How does a small helical protein grip a sheet of strands that offers mostly small or greasy side chains, bordered by polar loops? That was the problem posed by this site on the cupin type-1 domain of rice germin-like protein 3-1.

Target sequence: SALSRATNPAATLYGFNATLTSPAASLPGANAQGLAMARIDLAPGGMAPPHSHPRASEAALVLSGSVLVGFADTSYRLYTQLLRAGEAFVFPRAMVHFLYNMDTAAPAVVLSGLNSQSPGAQLVPFSAFRTEPRLPDEVLKKAFKITGQDVQ

Starting minibinder: MEPLSEEAVEAFVDLLYEIIPKEKIERAARSRGLTPEQFREFLKFLVRDIHDGNFDFEEALRRFREKQ

Predicted starting complex, target first:
């Protein structure tokens, strides 16, 4: 079953749900599989926000709808593409990437394959603003070039 | 949901084979009693299952084997 991230603040906040179908989840201790697959459902206007998978690359296939996808490389070049059903895209290992359903009336569905049974995930907004403990205000202020009155 | 073309499935599995090390693919196939060619066909079968809303890997594998 999917441990639905719907009870997870990220899933509710951004309008996405990921359902994992992983060989590793079905075969405890079988690390030689090297593959995880997930179905990602994006609500109208929903997105998987900028995030990375530290231990995996990801191939994404749009099953339904149209999805804007992209990733930033380590030279901070952004690669984007609008994918329609039947089209695919690769997010290289550890690169920050996103998937966004711009259609405000219809959901989109994406199938992902990741080349690790344990890809990990770090959401950029959570790493910046939802750590425990919180990043120091002065770090955020300098990193984002904002005043203390803008940090709420 | 829109029908998933054979070409799209083929292309996606090709991408998986580009990002997954060959030895890991071969080991995964052998652990399931499949040749590399059968495992590729299984991955295509699995993609269609997930497209249809079926998220149980082992059930998909069982059904795939029944069709061999």
């Amino acid at each position: 079953s999917a441990l639905s991230r719907a009870t997870n603040p990220a899933a509710t906040l951004y309008g996405f749900n990921a359902t994992l179908t992983s060989p590793a989840a079905s075969l405890p201790g079988a690390n030689a599989q090297g593959l995880a697959m997930a179905r990602i459902d994006l609500a109208p206007g929903g997105m998987a926000p900028p995030h990375s998978h530290p231990r995996a690359s990801e191939a994404a296939l749009v099953l339904s709808g149209s999805v804007l996808v992209g990733f930033a490389d380590t030279s901070y070049r952004l690669y984007t593409q609008l994918l329609r059903a039947g089209e695919a895209f690769v997010f290289p290992r550890a690169m920050v990437h996103f998937l966004y359903n711009m259609d405000t009336a219809a959901p989109a569905v994406v199938l992902s394959g990741l080349n690790s049974q344990s890809p990990g995930a770090q959401l950029v907004p959570f790493s910046a603003f939802r750590t425990e403990p919180r990043l120091p205000d002065e770090v955020l202020k300098k990193a984002f070039k904002i005043t203390g009155q803008d940090v709420q | 949901m829109e029908p998933l073309s054979e070409e799209a499935v083929e292309a996606f599995v090709d991408l998986l084979y580009e990002i997954i090390p060959k030895e890991k693919i071969e080991r995964a196939a052998r652990s399931r009693g499949l040749t590399p060619e059968q495992f590729r066909e299984f991955l295509k079968f699995l993609v269609r299952d997930i497209h249809d809303g079926n998220f149980d890997f082992e059930e998909a594998l069982r059904r795939f084997r029944e069709k061999q």

The structures and binding effects described here were all inferred by computation, never observed in an experiment.

The 68-residue binder began with its first helix against the target's strands around Ala59, Leu61 and Val90, and its third helix near the target's Met37, Arg39 and Leu111. Each step altered the working design, the best one found so far.

## Step 1: Position 19

With leucine in place of the binder's Ile19, in helix 1, the predicted consequence was preserved binding. Isoleucine had rested against the target's Ser57, Glu58 and Asn115. Leucine met Ala59 and Asn115 and kept the backbone hydrogen bond to Asn115, which may have mattered more than side-chain shape. Ile19 stayed.

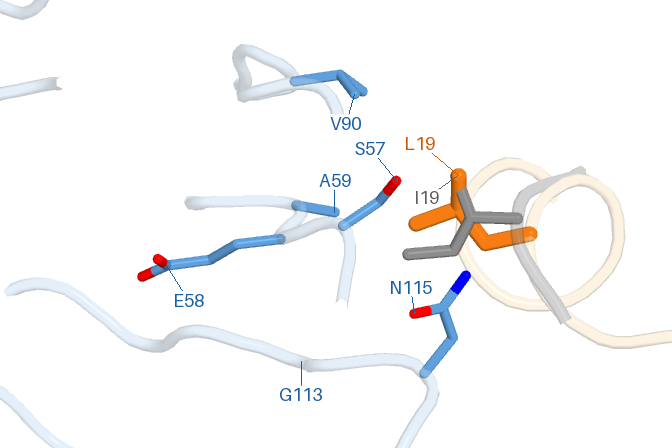
Leucine (orange) in place of Ile19 (gray), with target residues including Ser57, Ala59 and Asn115 in blue. These views use one predicted model apiece and draw its polar contacts as dashes; the text follows the consensus of the predictions, so the two can differ.

## Step 2: Position 24

Serine in place of Lys24, in helix 2, gave a binder predicted to hold about as strongly as the working design. Lysine had only grazed the target's Gln33 and Gly34, while serine settled against Gln33. The long charged chain apparently contributed little, and the substitution was not adopted.

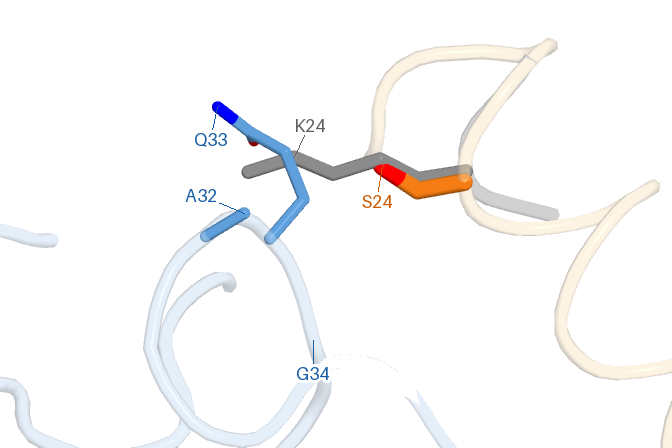
Serine in place of Lys24, beside the target's Ala32, Gln33 and Gly34.

## Step 3: An amide at position 19

Glutamine in place of Ile19 left the binder's modelled grip essentially unchanged. The backbone bond to the target's Asn115 survived, and a hydrogen bond to Ser57 replaced the isoleucine's packing, plausibly an even trade at this polar border. The binder's Glu2 also gained a hydrogen bond to the target's Ser64. Ile19 remained.

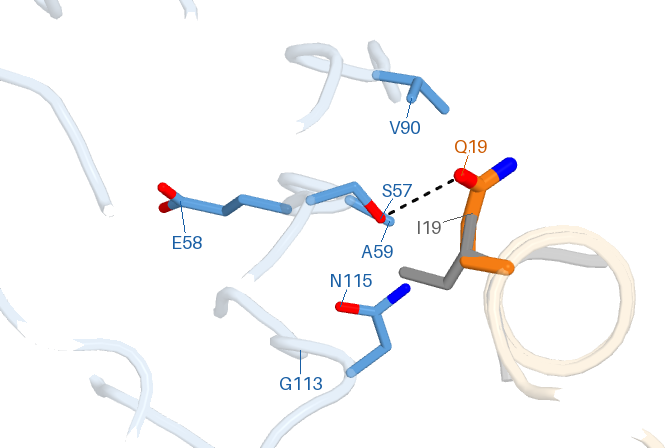
Glutamine in place of Ile19, near the target's Ser57, Glu58 and Asn115.

## Step 4: Along helix 1

Lysine in place of Ala8, leucine in place of Phe12 and glycine in place of Leu16 put the variant far below the working design in predicted binding. No reliable bound arrangement emerged. Ala8 had fitted against the target's Gly86, Leu16 against Gly113, and Phe12 across Ala59, Ala60, Leu61 and Leu111. Crowding, lost hydrophobic surface or a helix loosened by glycine could each have contributed. All were discarded.

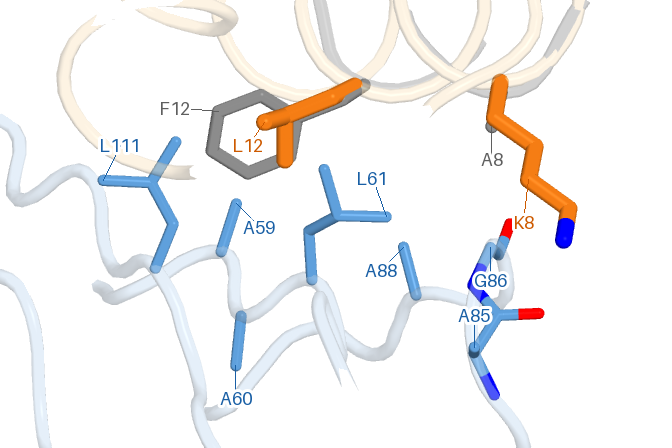
Leucine in place of Phe12 and lysine in place of Ala8, overlaid on the earlier pose near the target's Leu61, Gly86 and Leu111.

## Step 5: Position 55

With isoleucine in place of Phe55, in the loop after helix 3, predicted binding strength was higher than for the working design. Phenylalanine had leaned on the target's Thr19 and Arg39, with a backbone hydrogen bond to Thr21. Isoleucine gave up that bond and packed against both threonines. A compact, branched side chain may have fitted them better. Ile55 was carried forward.

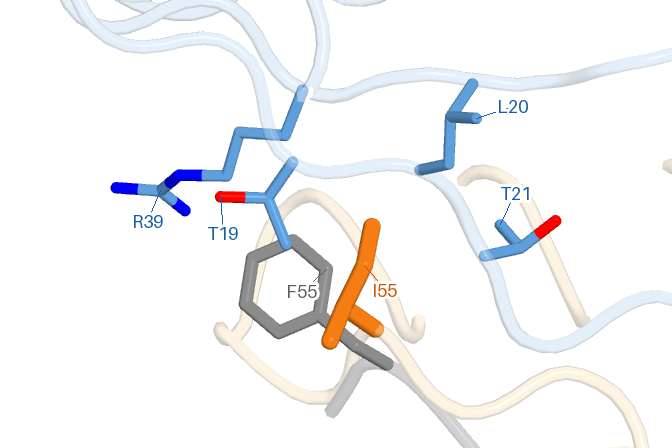
Isoleucine in place of Phe55, by the target's Thr19, Thr21 and Arg39.

## Step 6: Positions 12 and 19

For valine in place of Phe12 and glutamine in place of Ile19, the computed consequence was greatly weakened binding. The model could no longer place the binder with confidence. Since Gln19 alone had been tolerated earlier, suspicion fell on valine, probably too small to cover the target's Ala59, Leu61 and Leu111 as the ring had. Neither was kept.

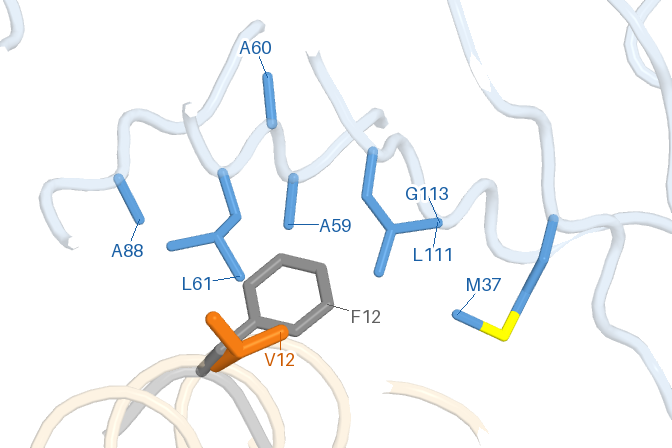
Valine in place of Phe12, superimposed on the earlier pose with the target's Ala59, Leu61 and Leu111.

## Step 7: Position 27

Lysine in place of Arg27, in helix 2, yielded a binder expected to hold as strongly as the working design. Arginine had no consistent partner in that model, and lysine merely brushed the target's Ala32. Exchanging positive charges at the fringe seemed to matter little, so Arg27 stayed.

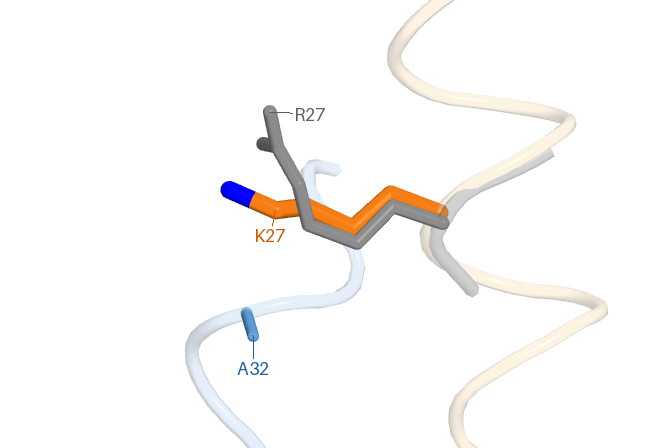
Lysine in place of Arg27, near the target's Ala32.

## Step 8: Positions 24, 46 and 51

Asparagine in place of Lys24, tyrosine in place of Leu46 and glutamine in place of His51 made the binder engage the target better, by prediction. In helix 3, Leu46 had touched the target's Met37. Tyrosine kept that contact and reached Thr21, hydrogen bonding to its side chain and backbone. Gln51 lay against the target's Leu63 as histidine had, while Asn24 only skimmed Gln33 and Gly34.

Tyrosine offered an appealing explanation, with a ring for the greasy surface and a hydroxyl for its polar edge, but it was never tested alone. All three joined the working design.

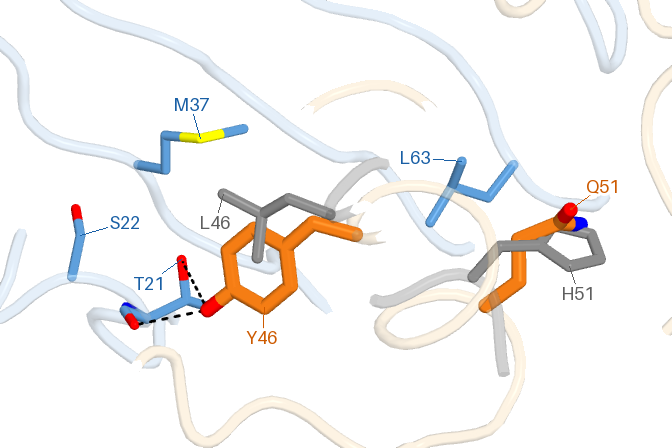
Tyrosine in place of Leu46 and glutamine in place of His51, with the target's Thr21, Met37 and Leu63.

## Step 9: Positions 15, 20 and 28

Tyrosine in place of Leu15, glutamine in place of Ile20 and tyrosine in place of Ala28 ranked far below the working design for predicted binding. Leu15 had nestled against the target's Ala59 and Val90, whereas tyrosine lay on Ala88 and Val90. Gln20 kept the target's Asn115 but lost Leu35, and Tyr28 reached its Leu27. Poorer hydrophobic fit was a plausible cause, and the set was dropped.

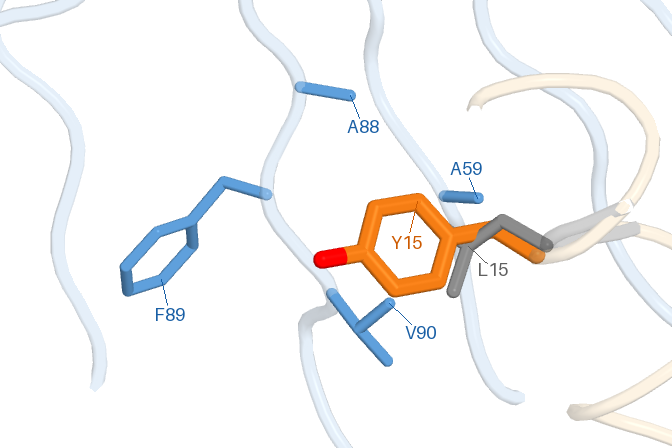
Tyrosine in place of Leu15, near the target's Ala59, Ala88 and Val90.

## Step 10: Position 64

With tryptophan in place of Phe64, in helix 4, modelled binding strength seemed level with the working design. Neither ring made lasting contact with the target, so the extra aromatic surface presumably had nothing to grip. Phe64 was retained.

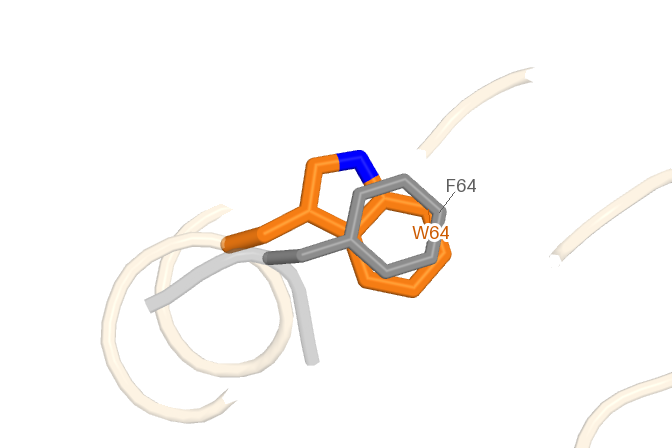
Tryptophan in place of Phe64, with no target residue close enough to show.

## Step 11: Positions 50 and 57

Tyrosine in place of Ile50 and threonine in place of Phe57 had the predicted effect of weakening binding. Tyr50 still packed against the target's Arg39 and Leu111 and added Thr21, but lost the backbone bond to Arg39. Thr57, in helix 4, traded packing on the target's Ser22 for a bond to its backbone and contact with Pro23.

The binder's Tyr46 also lost its bond to the Thr21 backbone, hinting that the new ring disturbed its neighbours. Fresh hydrogen bonds from helix 2 evidently did not compensate, and both substitutions were set aside.

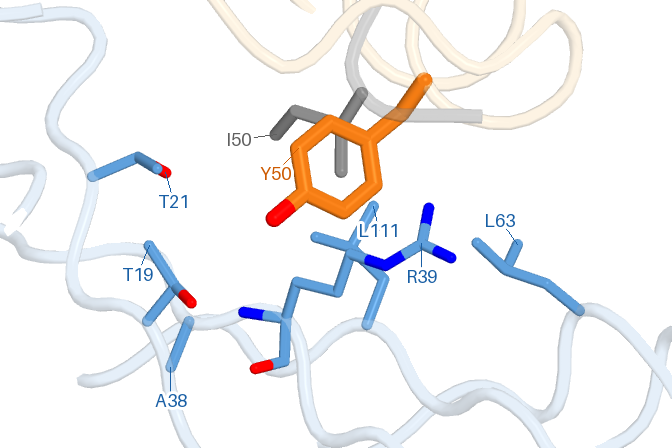
Tyrosine in place of Ile50, among the target's Thr21, Arg39 and Leu111.

## Step 12: Positions 24, 32 and 55

Lysine in place of Asn24, glutamate in place of Arg32 and proline in place of Ile55 produced a binder computed to hold far more weakly than the working design. Lys24 touched the target's Gly34. Glu32 lacked arginine's hydrogen bond to the target's Ser26 backbone, and Pro55 kept Thr21 but lost Thr19. The charge reversal or a stiffened loop might have been responsible. None was kept.

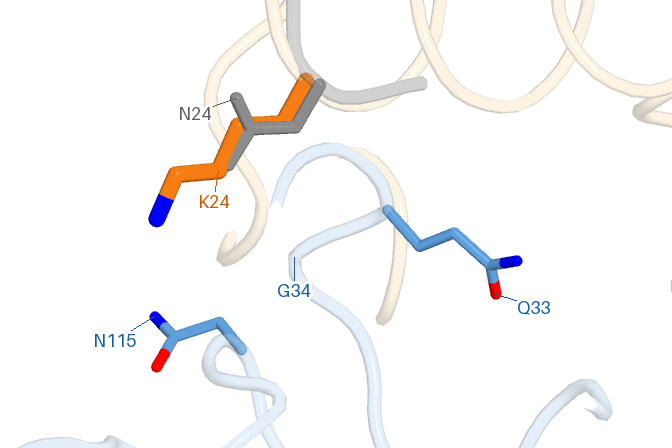
Lysine in place of Asn24, beside the target's Gln33 and Gly34.

## Step 13: Positions 27 and 57

Alanine in place of Arg27 and tyrosine in place of Phe57 improved the binder's predicted hold. Arginine had by now been resting on the target's Ala32, and alanine sat against Gln33 instead. Tyrosine extended the ring's contact from Ser22 to Pro23, and the binder's Gln51 gained a hydrogen bond to the target's Leu63 backbone. Aromatic rings often pack well on proline, though the credit could not be divided. Both substitutions were carried forward.

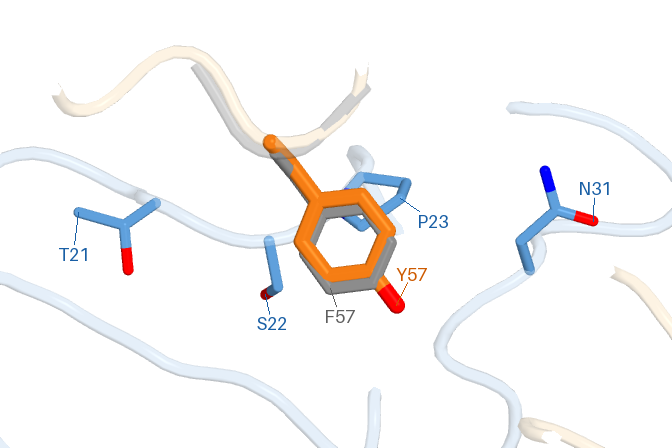
Tyrosine in place of Phe57, next to the target's Ser22 and Pro23.

## Step 14: Positions 15 and 24

Isoleucine in place of Leu15 and serine in place of Asn24 placed the variant far below the working design in computed binding. Leucine's packing against the target's Ala59 and Val90 dwindled to glancing contact. Ser24 shifted from Gly34 to Gln33, bonding to its backbone. Serine had been harmless there earlier, so isoleucine's different branching was the likelier cause. The pair was discarded.

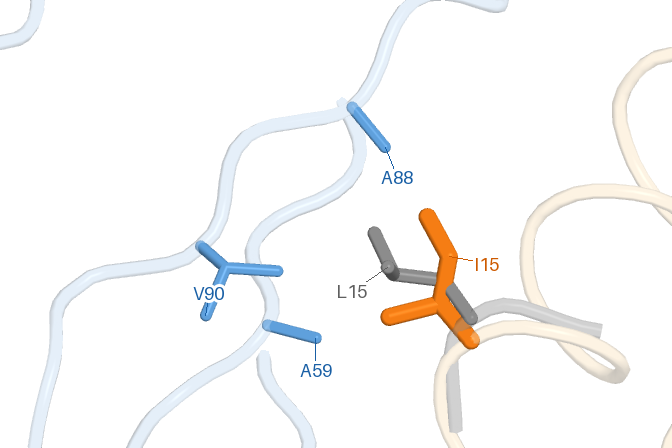
Isoleucine in place of Leu15, facing the target's Ala59, Ala88 and Val90.

## Step 15: Positions 19, 24 and 55

With glutamine in place of Ile19, aspartate in place of Asn24 and histidine in place of Ile55, expected binding strength was much lower than for the working design. Gln19 again bonded to the target's Ser57, while Asp24 lost Gly34 and hardly reached Gln33. His55 kept both target threonines and added Arg39, but the binder's Gln51 lost its bond to Leu63. These contacts did not readily explain so large a drop. The working design stood.

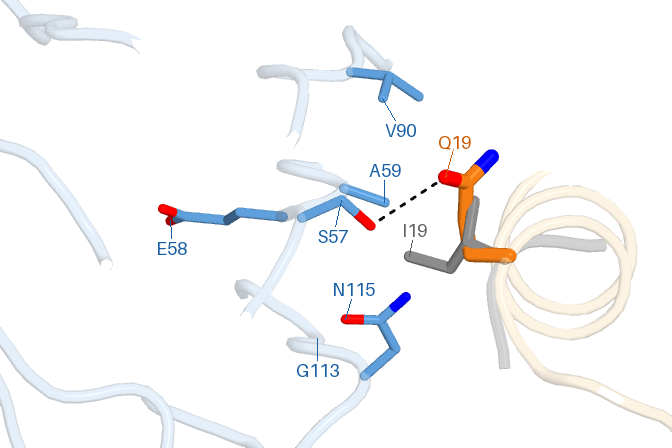
Glutamine in place of Ile19, with the target's Ser57, Val90 and Asn115.

## Step 16: Position 1

For glutamine in place of Met1, the modelled consequence was preserved binding. Methionine had lain across the target's Leu63, Ser64 and Val109, while glutamine hydrogen bonded to Ser64. The end of the chain seemed able to use either chemistry, and Met1 stayed.

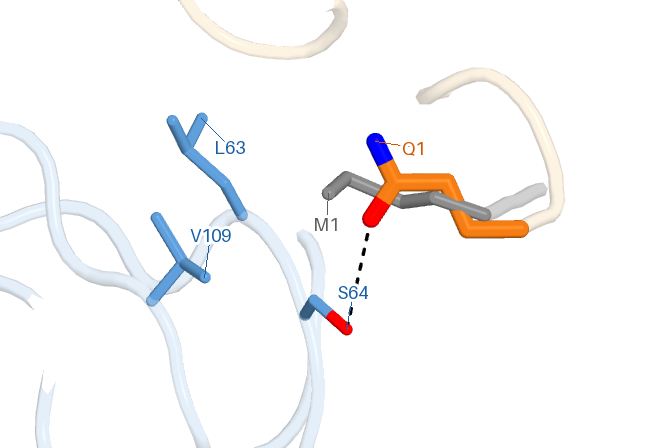
Glutamine in place of Met1, near the target's Leu63, Ser64 and Val109.

## Step 17: Positions 12 and 27

Isoleucine in place of Phe12 and leucine in place of Ala27 gave a binder predicted to hold far more weakly than the working design. No trustworthy complex was found. Position 27 had accommodated long side chains before, so the loss of the ring from the target's Ala59, Leu61 and Leu111 was the stronger suspect. Both were dropped.

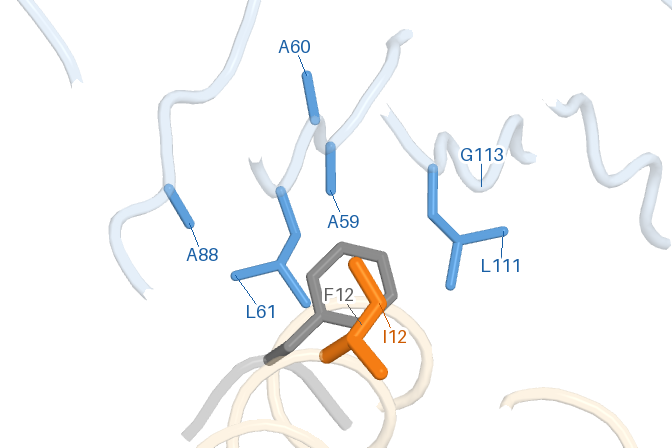
Isoleucine in place of Phe12, laid onto the earlier pose by the target's Ala59, Leu61 and Leu111.

## Step 18: Along helix 2

Arginine in place of Ala27, alanine in place of Ser31 and serine in place of Arg32 worsened the binder's predicted hold. Arg27 bonded to the target's Ala32 backbone. Positions 31 and 32 had grazed the target's Asn31; now Ala31 met Gln33 and Ser32 brushed Pro23. Meanwhile, the binder's Tyr46, Ile55 and Tyr57 lost contacts with the target's Thr21 and Ser22, which may have outweighed the gains. None was adopted.

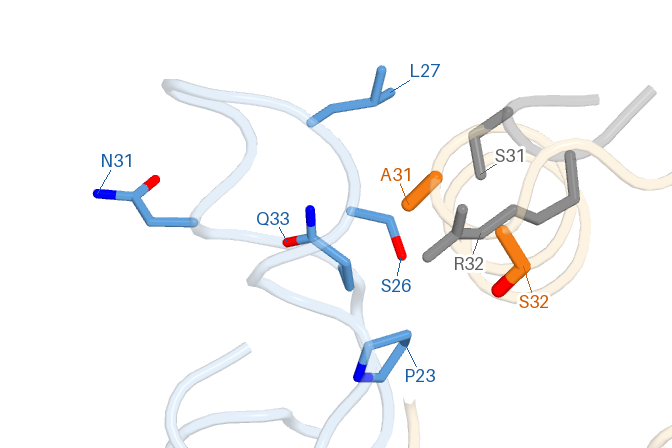
Alanine in place of Ser31 and serine in place of Arg32, near the target's Pro23, Asn31 and Gln33.

## What this target wants

The best design overall came from step 13 and carried Asn24, Ala27, Tyr46, Gln51, Ile55 and Tyr57. It was predicted to bind far better than the start, with a confidently modelled interface.

Final sequence: MEPLSEEAVEAFVDLLYEIIPKENIEAAARSRGLTPEQFREFLKFYVRDIQDGNIDYEEALRRFREKQ

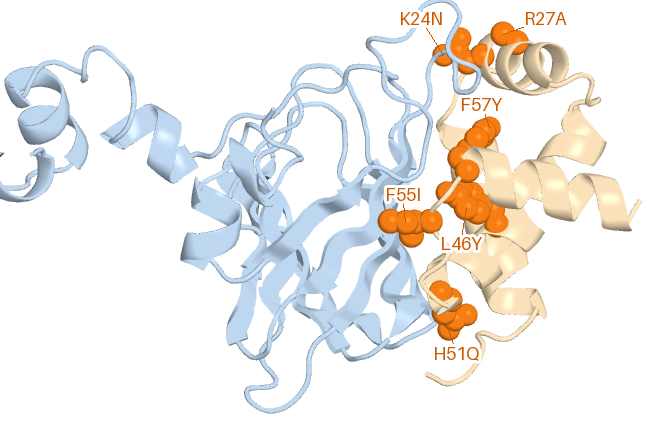
The final complex, with the target pale blue, the binder pale orange and side chains that differ from the start as orange spheres.

The predictions favored a hydrophobic face on the binder's helix 1, with phenylalanine at 12 over the target's Ala59, Leu61 and Leu111, and leucine at 15 against Ala59 and Val90. Every variant that changed either fared far worse, although each carried other substitutions too. Ala8, Leu16 and Ile20 completed that surface.

Along the target's Thr19 to Pro23, the models favored compact, branched isoleucine at binder position 55, the only gain isolated by a single substitution. Tyrosines at 46 and 57 and glutamine at 51 arrived in favorable combinations, pairing surface contact with hydrogen bonds from 46 and 51. Isoleucine at 50 preserved a backbone bond to the target's Arg39.

Binder positions 1, 19, 24, 27 and 64 tolerated the single changes tried. The predictions argued against smaller aliphatic residues at 12, a reshaped side chain at 15, added bulk at 50, and new contacts from helix 2 that came at the expense of those around the target's Thr21.